Student: I'd like to learn what this target rewards in a binder. The target is a YdhG-like domain-containing protein from bacteria, and the binder is a nanobody of 114 residues, each chain numbered straight through from its first residue.

Target: MSETNQCESLEAYFNAQPEKTKQALLKLKECNLEVIPNTTELFNYNIPAYTLVEEGKREQQIMIAGYENHVGFYPNSTTIEKFKTELNGNKTGKGTVQFPLDKPLPKELIIKMIKFRLELLNTTKT

Starting nanobody: QVQLVETGGGLVQPGGSLRLSCTASGFTISDYPMTWYRQAPGKQRELVAVIYVRLNEINYTDSVRGRFTISRDNTKNMVYLQMNSLKPEDTAVYYCNVLIRRSWGQGTQVTVSS

Here is the predicted structure of the unmutated complex.
Amino acid sequence: MSETNQCESLEAYFNAQPEKTKQALLKLKECNLEVIPNTTELFNYNIPAYTLVEEGKREQQIMIAGYENHVGFYPNSTTIEKFKTELNGNKTGKGTVQFPLDKPLPKELIIKMIKFRLELLNTTKT
Amino acid sequence: QVQLVETGGGLVQPGGSLRLSCTASGFTISDYPMTWYRQAPGKQRELVAVIYVRLNEINYTDSVRGRFTISRDNTKNMVYLQMNSLKPEDTAVYYCNVLIRRSWGQGTQVTVSS
């Protein structure tokens, strides 16, 4: 898939979201860009992904997804485990957390999680 | 073309100090998180310090926290690493980079020895 086609797929994905979902998802995207503005935005498994290592593959990416009543944040299982206490009020899976649309996104926590995963992956860089 | 040139390394006695400098060209450092890495002989390159753009937040690897200080001068497009209370285990080639970038400069050698 060319960069142009991937950009169109990403744009279409965001534009297809219900309005509240789209706004929350864009805020979640912005959290990734604020931490690492030189990330590459990709479209993997029909959802947006952000690299944490240059040319990083799936486990070296963070994914985000929009749903009817929440946004999904996929920062890997190591991050979910690290922040288990802070995430006590949210639905979590092995590598995922849901943020409900009826509450403000916890931007400070999300940024801490992104920085944690990013630094973990870049601690021993070869 | 992005270039990062490290300077300021040298030989220093344990307990001494050095200030490393990194001159960036081809981009504006104020827009991107900047890093210092080091690579000791026979070891993998490791992240030492990162300075983030948002909130001017700084993180250090545990072994240098309290002894090393990363900083930036956006007007000169330079990044610094002030290294105090140096120990023999700090001996390494030190590299400056933009966070996540894979390409590396030559680095600058720091040797802490009696």

Which surface does the nanobody cover?

Tutor: It sits on two helical stretches of the target and the loops beside them. One helix ends at L33, E34 and V35 and runs into a loop, I36 to T39. The other supplies I111, K115, L118, E119 and N122. A second loop, L52 to E55, completes the site. So there are greasy patches, acidic spots at E34, E54 and E119, and a basic one at K115. In the starting design, the binder's CDR2 faces the helices, CDR1 meets the first loop, and CDR3 reaches both loops and the second helix. Keep in mind that the structures are modelled and the binding verdicts are a computer's judgment of those models; nothing here is measured.

Student: The first edit is N59D, in CDR2. What is N59 doing?

Tutor: It hydrogen-bonds to the target's E119 and rests against it. With D59, predicted binding is reduced, so the parent stays as it is. The new side chain forms a salt bridge with the target's K115, but it also sits near E119, and the whole pose shifts. A likely reason is repulsion between two negative charges, D59 and E119, which the K115 pairing doesn't make up for.

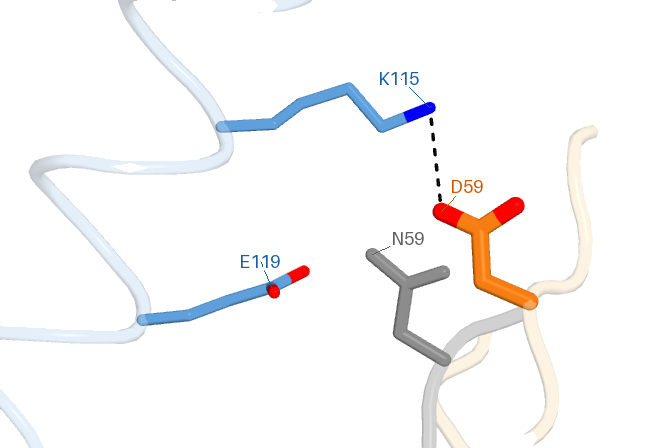
The N59D edit, with the old side chain in gray, the new one in orange, and the target's K115 and E119 in blue. Only one of the repeated predictions is pictured each time, with dashes for its possible hydrogen bonds; the discussion ignores those that don't recur across predictions.

Student: Next is Y52W, also in CDR2. One big aromatic for another?

Tutor: Yes. Y52 lies against the target's V35, K115, L118 and E119, and hydrogen-bonds to E119. The edit is predicted to weaken binding, and the parent is kept. W52 covers the same four residues but makes no hydrogen bond to E119, and N59 loses its contacts with E119 too. Tryptophan has no hydroxyl, so the lost polar contact probably matters more here than the extra aromatic bulk.

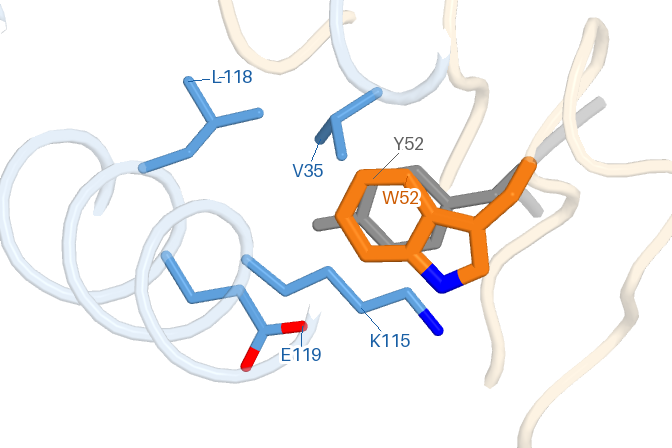
The Y52W edit beside the target's V35, K115, L118 and E119.

Student: Then V98Y, at the start of CDR3. What does V98 touch?

Tutor: Very little; it only grazes the target's N38. The edit is predicted to strengthen binding, so Y98 joins the parent. Y98 hydrogen-bonds to the target's E54. Nearby, L99 now packs against N122 and its backbone bonds to K125 instead of N38, while R45 reaches the backbone of T126. The inference is that a polar hydroxyl suits acidic E54 where valine had nothing to offer.

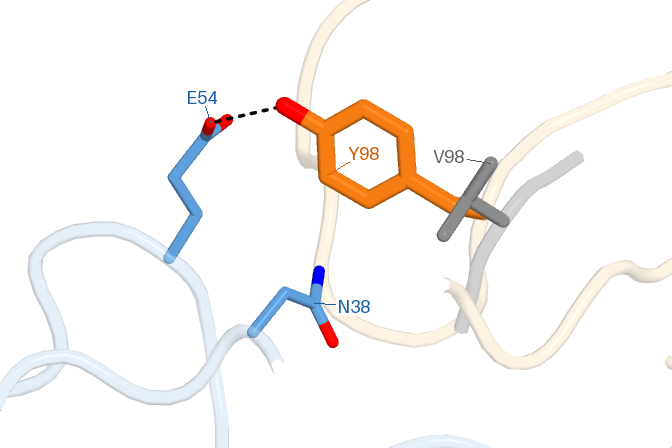
The V98Y edit, with the target's N38 and E54.

Student: With Y98 in the parent, the next round tries R101Y, also in CDR3.

Tutor: R101 packs against the target's E54, and its backbone hydrogen-bonds to K125. Here predicted binding is sharply reduced, so R101 stays. Y101 still packs on E54, but its backbone bond to K125 is gone, as are R45's bonds to K125 and T126. Tyrosine also brings no positive charge to acidic E54, which may be part of the cost.

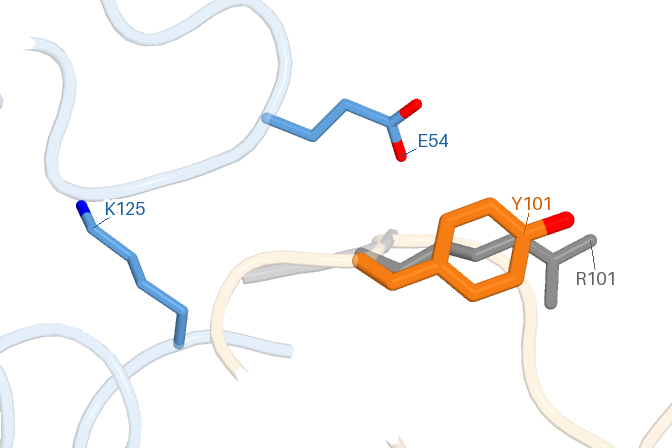
The R101Y edit near the target's E54 and K125.

Student: The next round makes two edits together: Y32K in CDR1 and L99Y in CDR3.

Tutor: Y32 packs on the target's N38. L99 packs on L118 and N122, with a backbone hydrogen bond to K125. Together the edits are predicted to be helpful, and both enter the parent. K32 still packs on N38. Y99 covers L118, E119 and N122, and its backbone bonds to N38. Meanwhile the framework residues Y37 and R45 let go of the target's tail at K125 and T126, so those contacts don't seem essential. The larger aromatic at 99 may help by covering more of the helix, but this round can't divide the credit between the two edits.

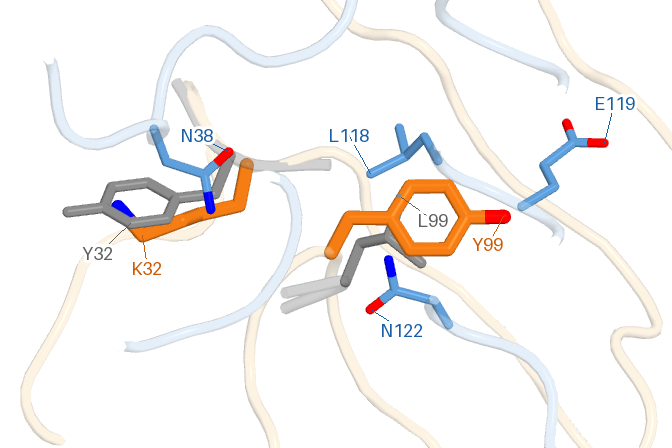
The Y32K and L99Y edits around the target's N38, L118, E119 and N122.

Student: So the parent now has K32, Y98 and Y99. Next come K32S and P33I, both in CDR1.

Tutor: K32 lies against the target's N38, and P33 against P37. The pair is predicted to be strongly harmful, and the parent doesn't change. S32 merely skims N38, and I33 packs on I36 rather than P37. Y99 also loses its backbone bond to N38 and its packing on E119. Serine is much shorter than lysine, which may leave N38 poorly covered, though the effect of P33I can't be separated out.

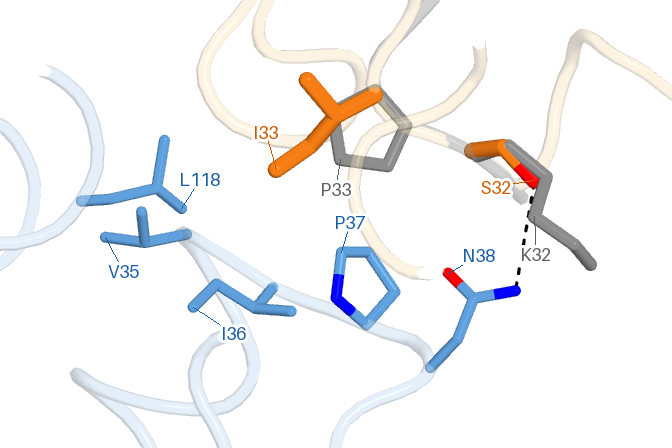
The K32S and P33I edits, with the target's V35, I36, P37, N38 and L118.

Student: Another CDR1 pair, then: D31S with P33A.

Tutor: D31 has only slight contact with the target's P37 and N38, while P33 packs on P37. Predicted binding is reduced, and the parent stands. S31 still brushes P37, A33 has no lasting contact with the target, and Y99 no longer packs on E119. Alanine is smaller than proline, so a gap over P37 is a plausible cause, but the two edits came together.

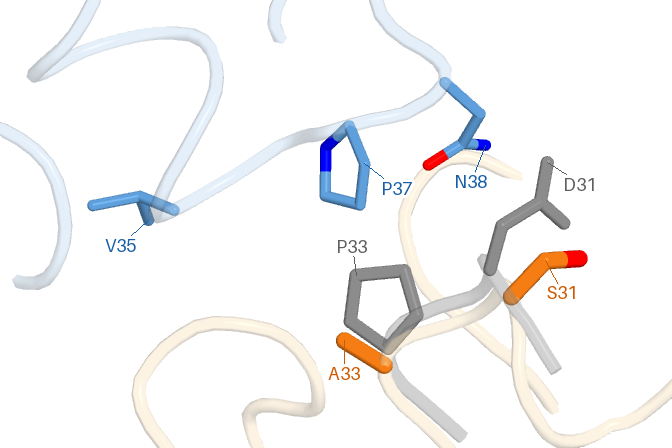
The D31S and P33A edits near the target's V35, P37 and N38.

Student: Now K32N by itself.

Tutor: That's a useful test, because K32 is the only residue changed, and in the parent it packs on the target's N38. The edit is predicted to weaken binding a great deal, so K32 remains. N32 has only passing contact with P37 and N38, and Y99 loses both its backbone bond to N38 and its packing on L118. Asparagine is shorter than lysine and uncharged, so it probably covers N38 less well. The K32S round fits that reading.

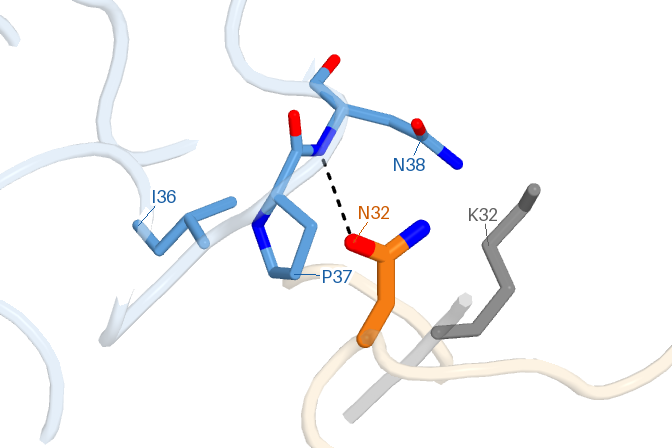
The K32N edit beside the target's I36, P37 and N38.

Student: The next round pairs L55E in CDR2 with R102T in CDR3.

Tutor: L55 nestles against the target's E34, V35 and I111. R102 packs on V53 and E54, and its side chain hydrogen-bonds to the backbone of E54. Predicted binding drops sharply, and neither edit is kept. E55 has no steady contact with the target, whereas T102 still hydrogen-bonds to E54. Swapping a greasy side chain for a negative one close to E34 is the likelier trouble, though this round alone can't prove it.

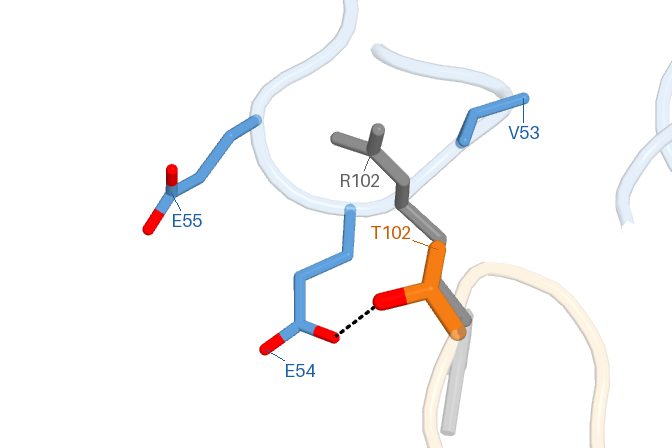
The R102T edit, with the target's V53, E54 and E55.

Student: Next are R54K in CDR2 and Y99D in CDR3.

Tutor: R54 packs on the target's E34 and P37. Y99 packs on L118, E119 and N122, and its backbone bonds to N38. The pair is predicted to be severely harmful, so the parent is retained. The model can't place this variant reliably, so there are no new contacts to interpret. One possible factor is that D99 would put a negative charge close to E119 and give up the aromatic ring. R54K keeps the positive charge, but its own effect is unknown.

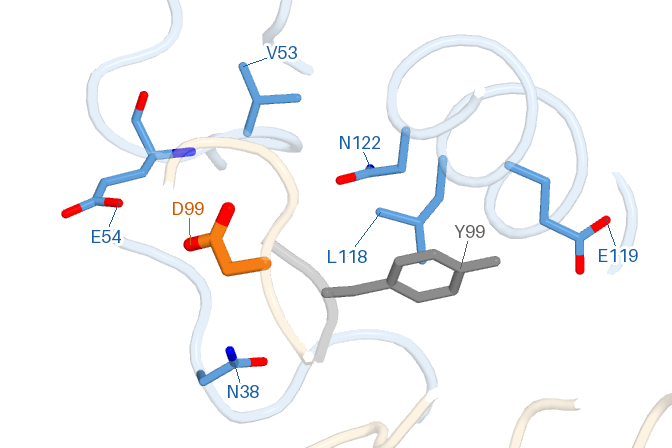
The Y99D edit laid onto the earlier design's pose, with the target's N38, V53, E54, L118, E119 and N122.

Student: What about E57I, a single edit in CDR2?

Tutor: E57 forms a salt bridge with the target's K115. Without it, binding is predicted to be far weaker, and E57 stays. Once more the model finds no dependable placement, so the new side chain's contacts can't be read. Isoleucine has no charge to pair with K115, which is the simplest explanation.

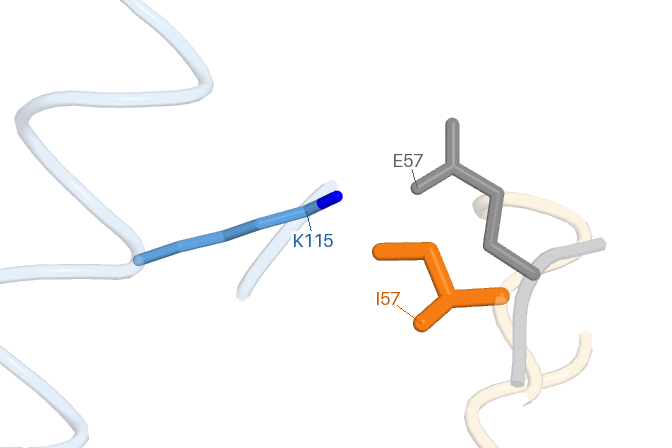
The E57I edit laid onto the earlier design's pose, near the target's K115.

Student: And R102H, alone this time?

Tutor: R102 packs on the target's V53 and E54 and hydrogen-bonds to the backbone of E54. Histidine there is predicted to be harmful, and the parent keeps R102. H102 has only faint contact with E54 and T126, and no hydrogen bond is seen. The smaller side chain probably fails to replace what arginine does at E54.

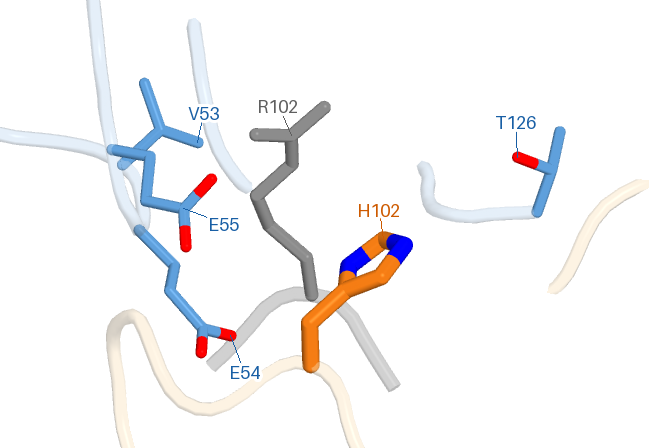
The R102H edit around the target's V53, E54, E55 and T126.

Student: Next, two CDR2 edits: L55Y and E57G.

Tutor: L55 packs on the target's E34, V35 and I111, and E57 bridges to K115. The combination is predicted to weaken binding severely, so both old residues stay. Y55 touches only I111, and G57 hardly meets K115. Y37 and R45 regain their contacts with the target's tail, yet that doesn't rescue the design. Glycine has no side chain to form the salt bridge, in line with the E57I round, while the part played by L55Y is unresolved.

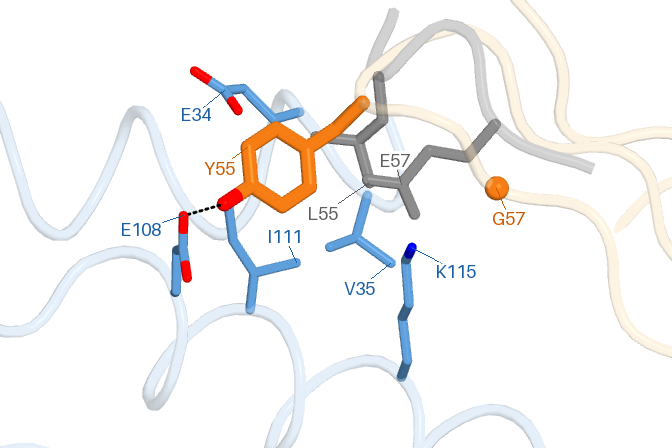
The L55Y and E57G edits, with the target's E34, V35, E108, I111 and K115.

Student: Then R54L together with Y99F.

Tutor: R54 packs on the target's E34 and P37, and Y99 on L118, E119 and N122, with its backbone bonded to N38. Predicted binding is strongly reduced, and the parent is unchanged. The binder settles in a different pose: L54 lands on K115, L118 and E119, and F99 on L120. Leucine brings no positive charge to acidic E34, which may help loosen the original arrangement. Losing the hydroxyl at 99 could matter too, and the round doesn't separate them.

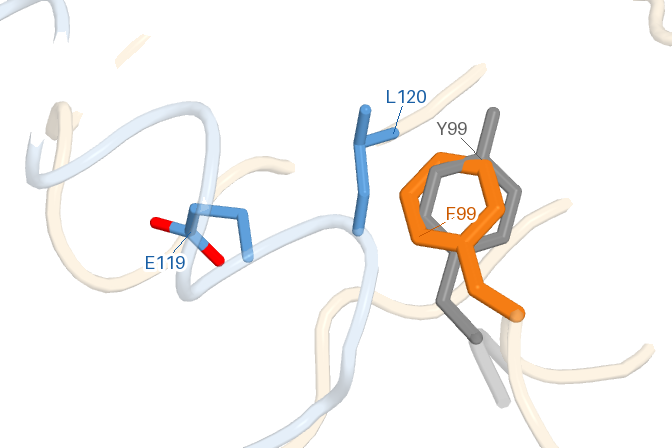
The Y99F edit, with the old binder laid onto the new pose and the target's E119 and L120 drawn.

Student: Now a gentle one in CDR1, D31E.

Tutor: D31 only skirts the target's P37 and N38. Predicted binding is unchanged, so there's no case for replacing the parent. E31 makes the same light contacts. The charge is the same and the side chain just a little longer, at a spot that seems to contribute little.

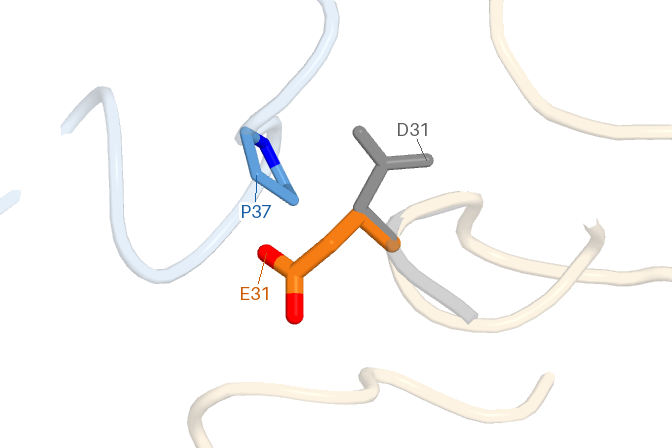
The D31E edit near the target's P37.

Student: The next pair is in CDR3: I100L and R102Y.

Tutor: I100 packs on the target's L52, V53 and E54, and shares a backbone-to-backbone hydrogen bond with E54. R102 packs on V53 and E54 and bonds to the backbone of E54. The pair is predicted to be harmful, and the parent holds. L100 finds N38, T39, L52 and V53, but the shared backbone bond is gone. Y102 packs on E54 without a hydrogen bond. Fewer polar links to E54 may explain the loss, though not which edit causes it.

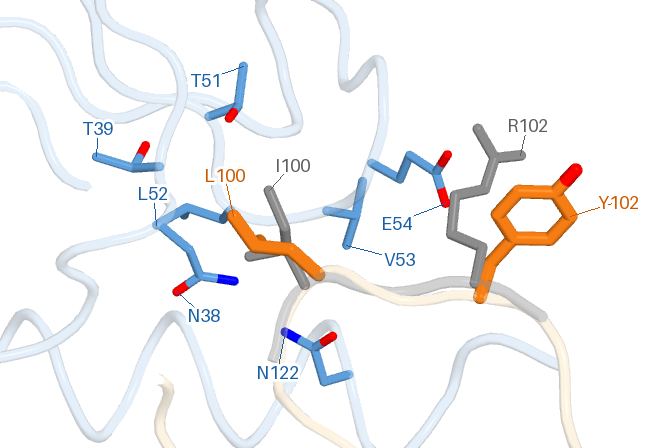
The I100L and R102Y edits, with the target's N38, T39, T51, L52, V53, E54 and N122.

Student: Does E57 tolerate tyrosine? The edit is E57Y.

Tutor: E57's role is its salt bridge with the target's K115. The change is predicted to weaken binding drastically, so E57 stays. The model gives no trustworthy pose, and the new contacts remain unknown. Tyrosine is polar and large but has no negative charge to offer K115, so size doesn't appear to replace charge.

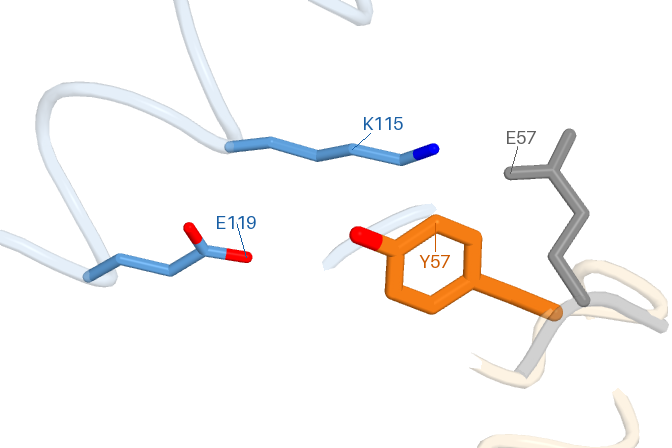
The E57Y edit laid onto the earlier design's pose, with the target's K115 and E119.

Student: Next, R102S on its own.

Tutor: R102 packs on the target's V53 and E54 and hydrogen-bonds to E54's backbone. Here the edit is predicted to be harmless, with no gain to carry forward, so the parent keeps R102. S102 hydrogen-bonds to E54 through both its backbone and its side chain, and I100 adds packing on I36. The small polar residue seems to make up for the lost arginine by keeping the link to E54.

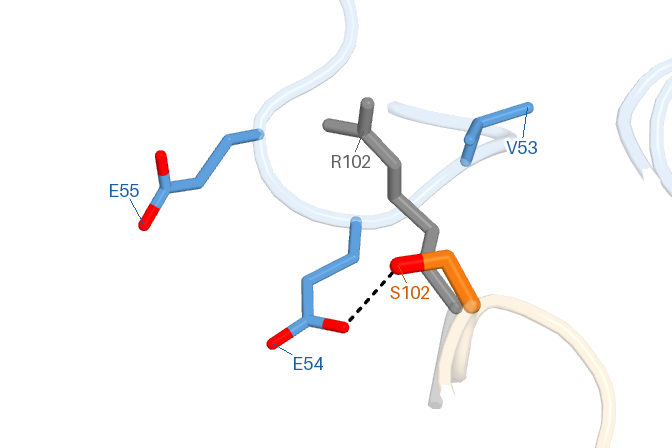
The R102S edit beside the target's V53, E54 and E55.

Student: And L55K with I100Y?

Tutor: L55 packs on the target's E34, V35 and I111. I100 packs on L52, V53 and E54, and shares the backbone bond with E54. Together the edits are predicted to be gravely harmful, and the parent remains. No reliable pose emerges, so there are no new contacts to judge. A charged lysine is a poor match for greasy V35 and I111, which may contribute, but I100Y could be equally to blame.

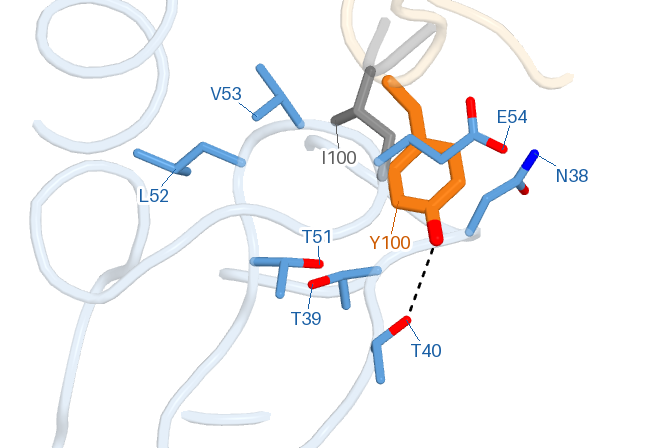
The I100Y edit, with the target's N38, T39, T40, T51, L52, V53 and E54.

Student: Where does that leave the best design?

Tutor: It is the parent we already have: the starting nanobody plus V98Y, Y32K and L99Y. Its binding is predicted to be much stronger than the starting design's.

Best design: QVQLVETGGGLVQPGGSLRLSCTASGFTISDKPMTWYRQAPGKQRELVAVIYVRLNEINYTDSVRGRFTISRDNTKNMVYLQMNSLKPEDTAVYYCNYYIRRSWGQGTQVTVSS

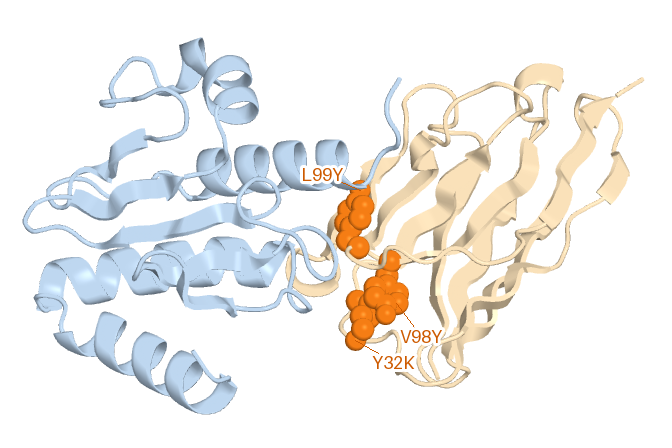
The whole final complex, with the target in pale blue, the binder in pale orange, and the side chains that differ from the start as orange spheres.

Student: So what does this target want from a binder?

Tutor: The clearest signal is at position 57. The predictions favor a negative side chain there to pair with the target's K115, and both single replacements, isoleucine and tyrosine, fare very badly. At 52, they favor tyrosine, which combines aromatic packing with a hydrogen bond to E119. At 59, avoid adding a negative charge beside E119.

In CDR1, lysine at 32 is favored over asparagine for covering N38, though lysine was never compared alone with the original tyrosine. P33 looks worth keeping against P37, but both of its replacements came with a partner. D31 can become glutamate at no predicted cost.

In CDR3, tyrosine at 98 is favored over valine. Its bond to E54 doesn't appear among the final design's main contacts, so the reason is less sure than the result. R101 is better kept than changed to tyrosine. At 102, what seems to count is a hydrogen bond to E54: serine matches arginine, while histidine loses the bond and does worse.

Three more positions carry the interface, but with shared evidence. A tyrosine at 99 lies along the second helix, a greasy residue at 55 sits by V35 and I111, and isoleucine at 100 packs by L52 and V53. R54, beside acidic E34, belongs in the same cautious group. Every edit at these four came with another, so keeping them is sensible, but their separate worth is unproven.

Overall, the predictions favor matching charge to charge, keeping greasy side chains on greasy patches, and holding on to the polar links at N38, E54 and E119. Extra contacts with the target's tail, around K125 and T126, are no substitute for these.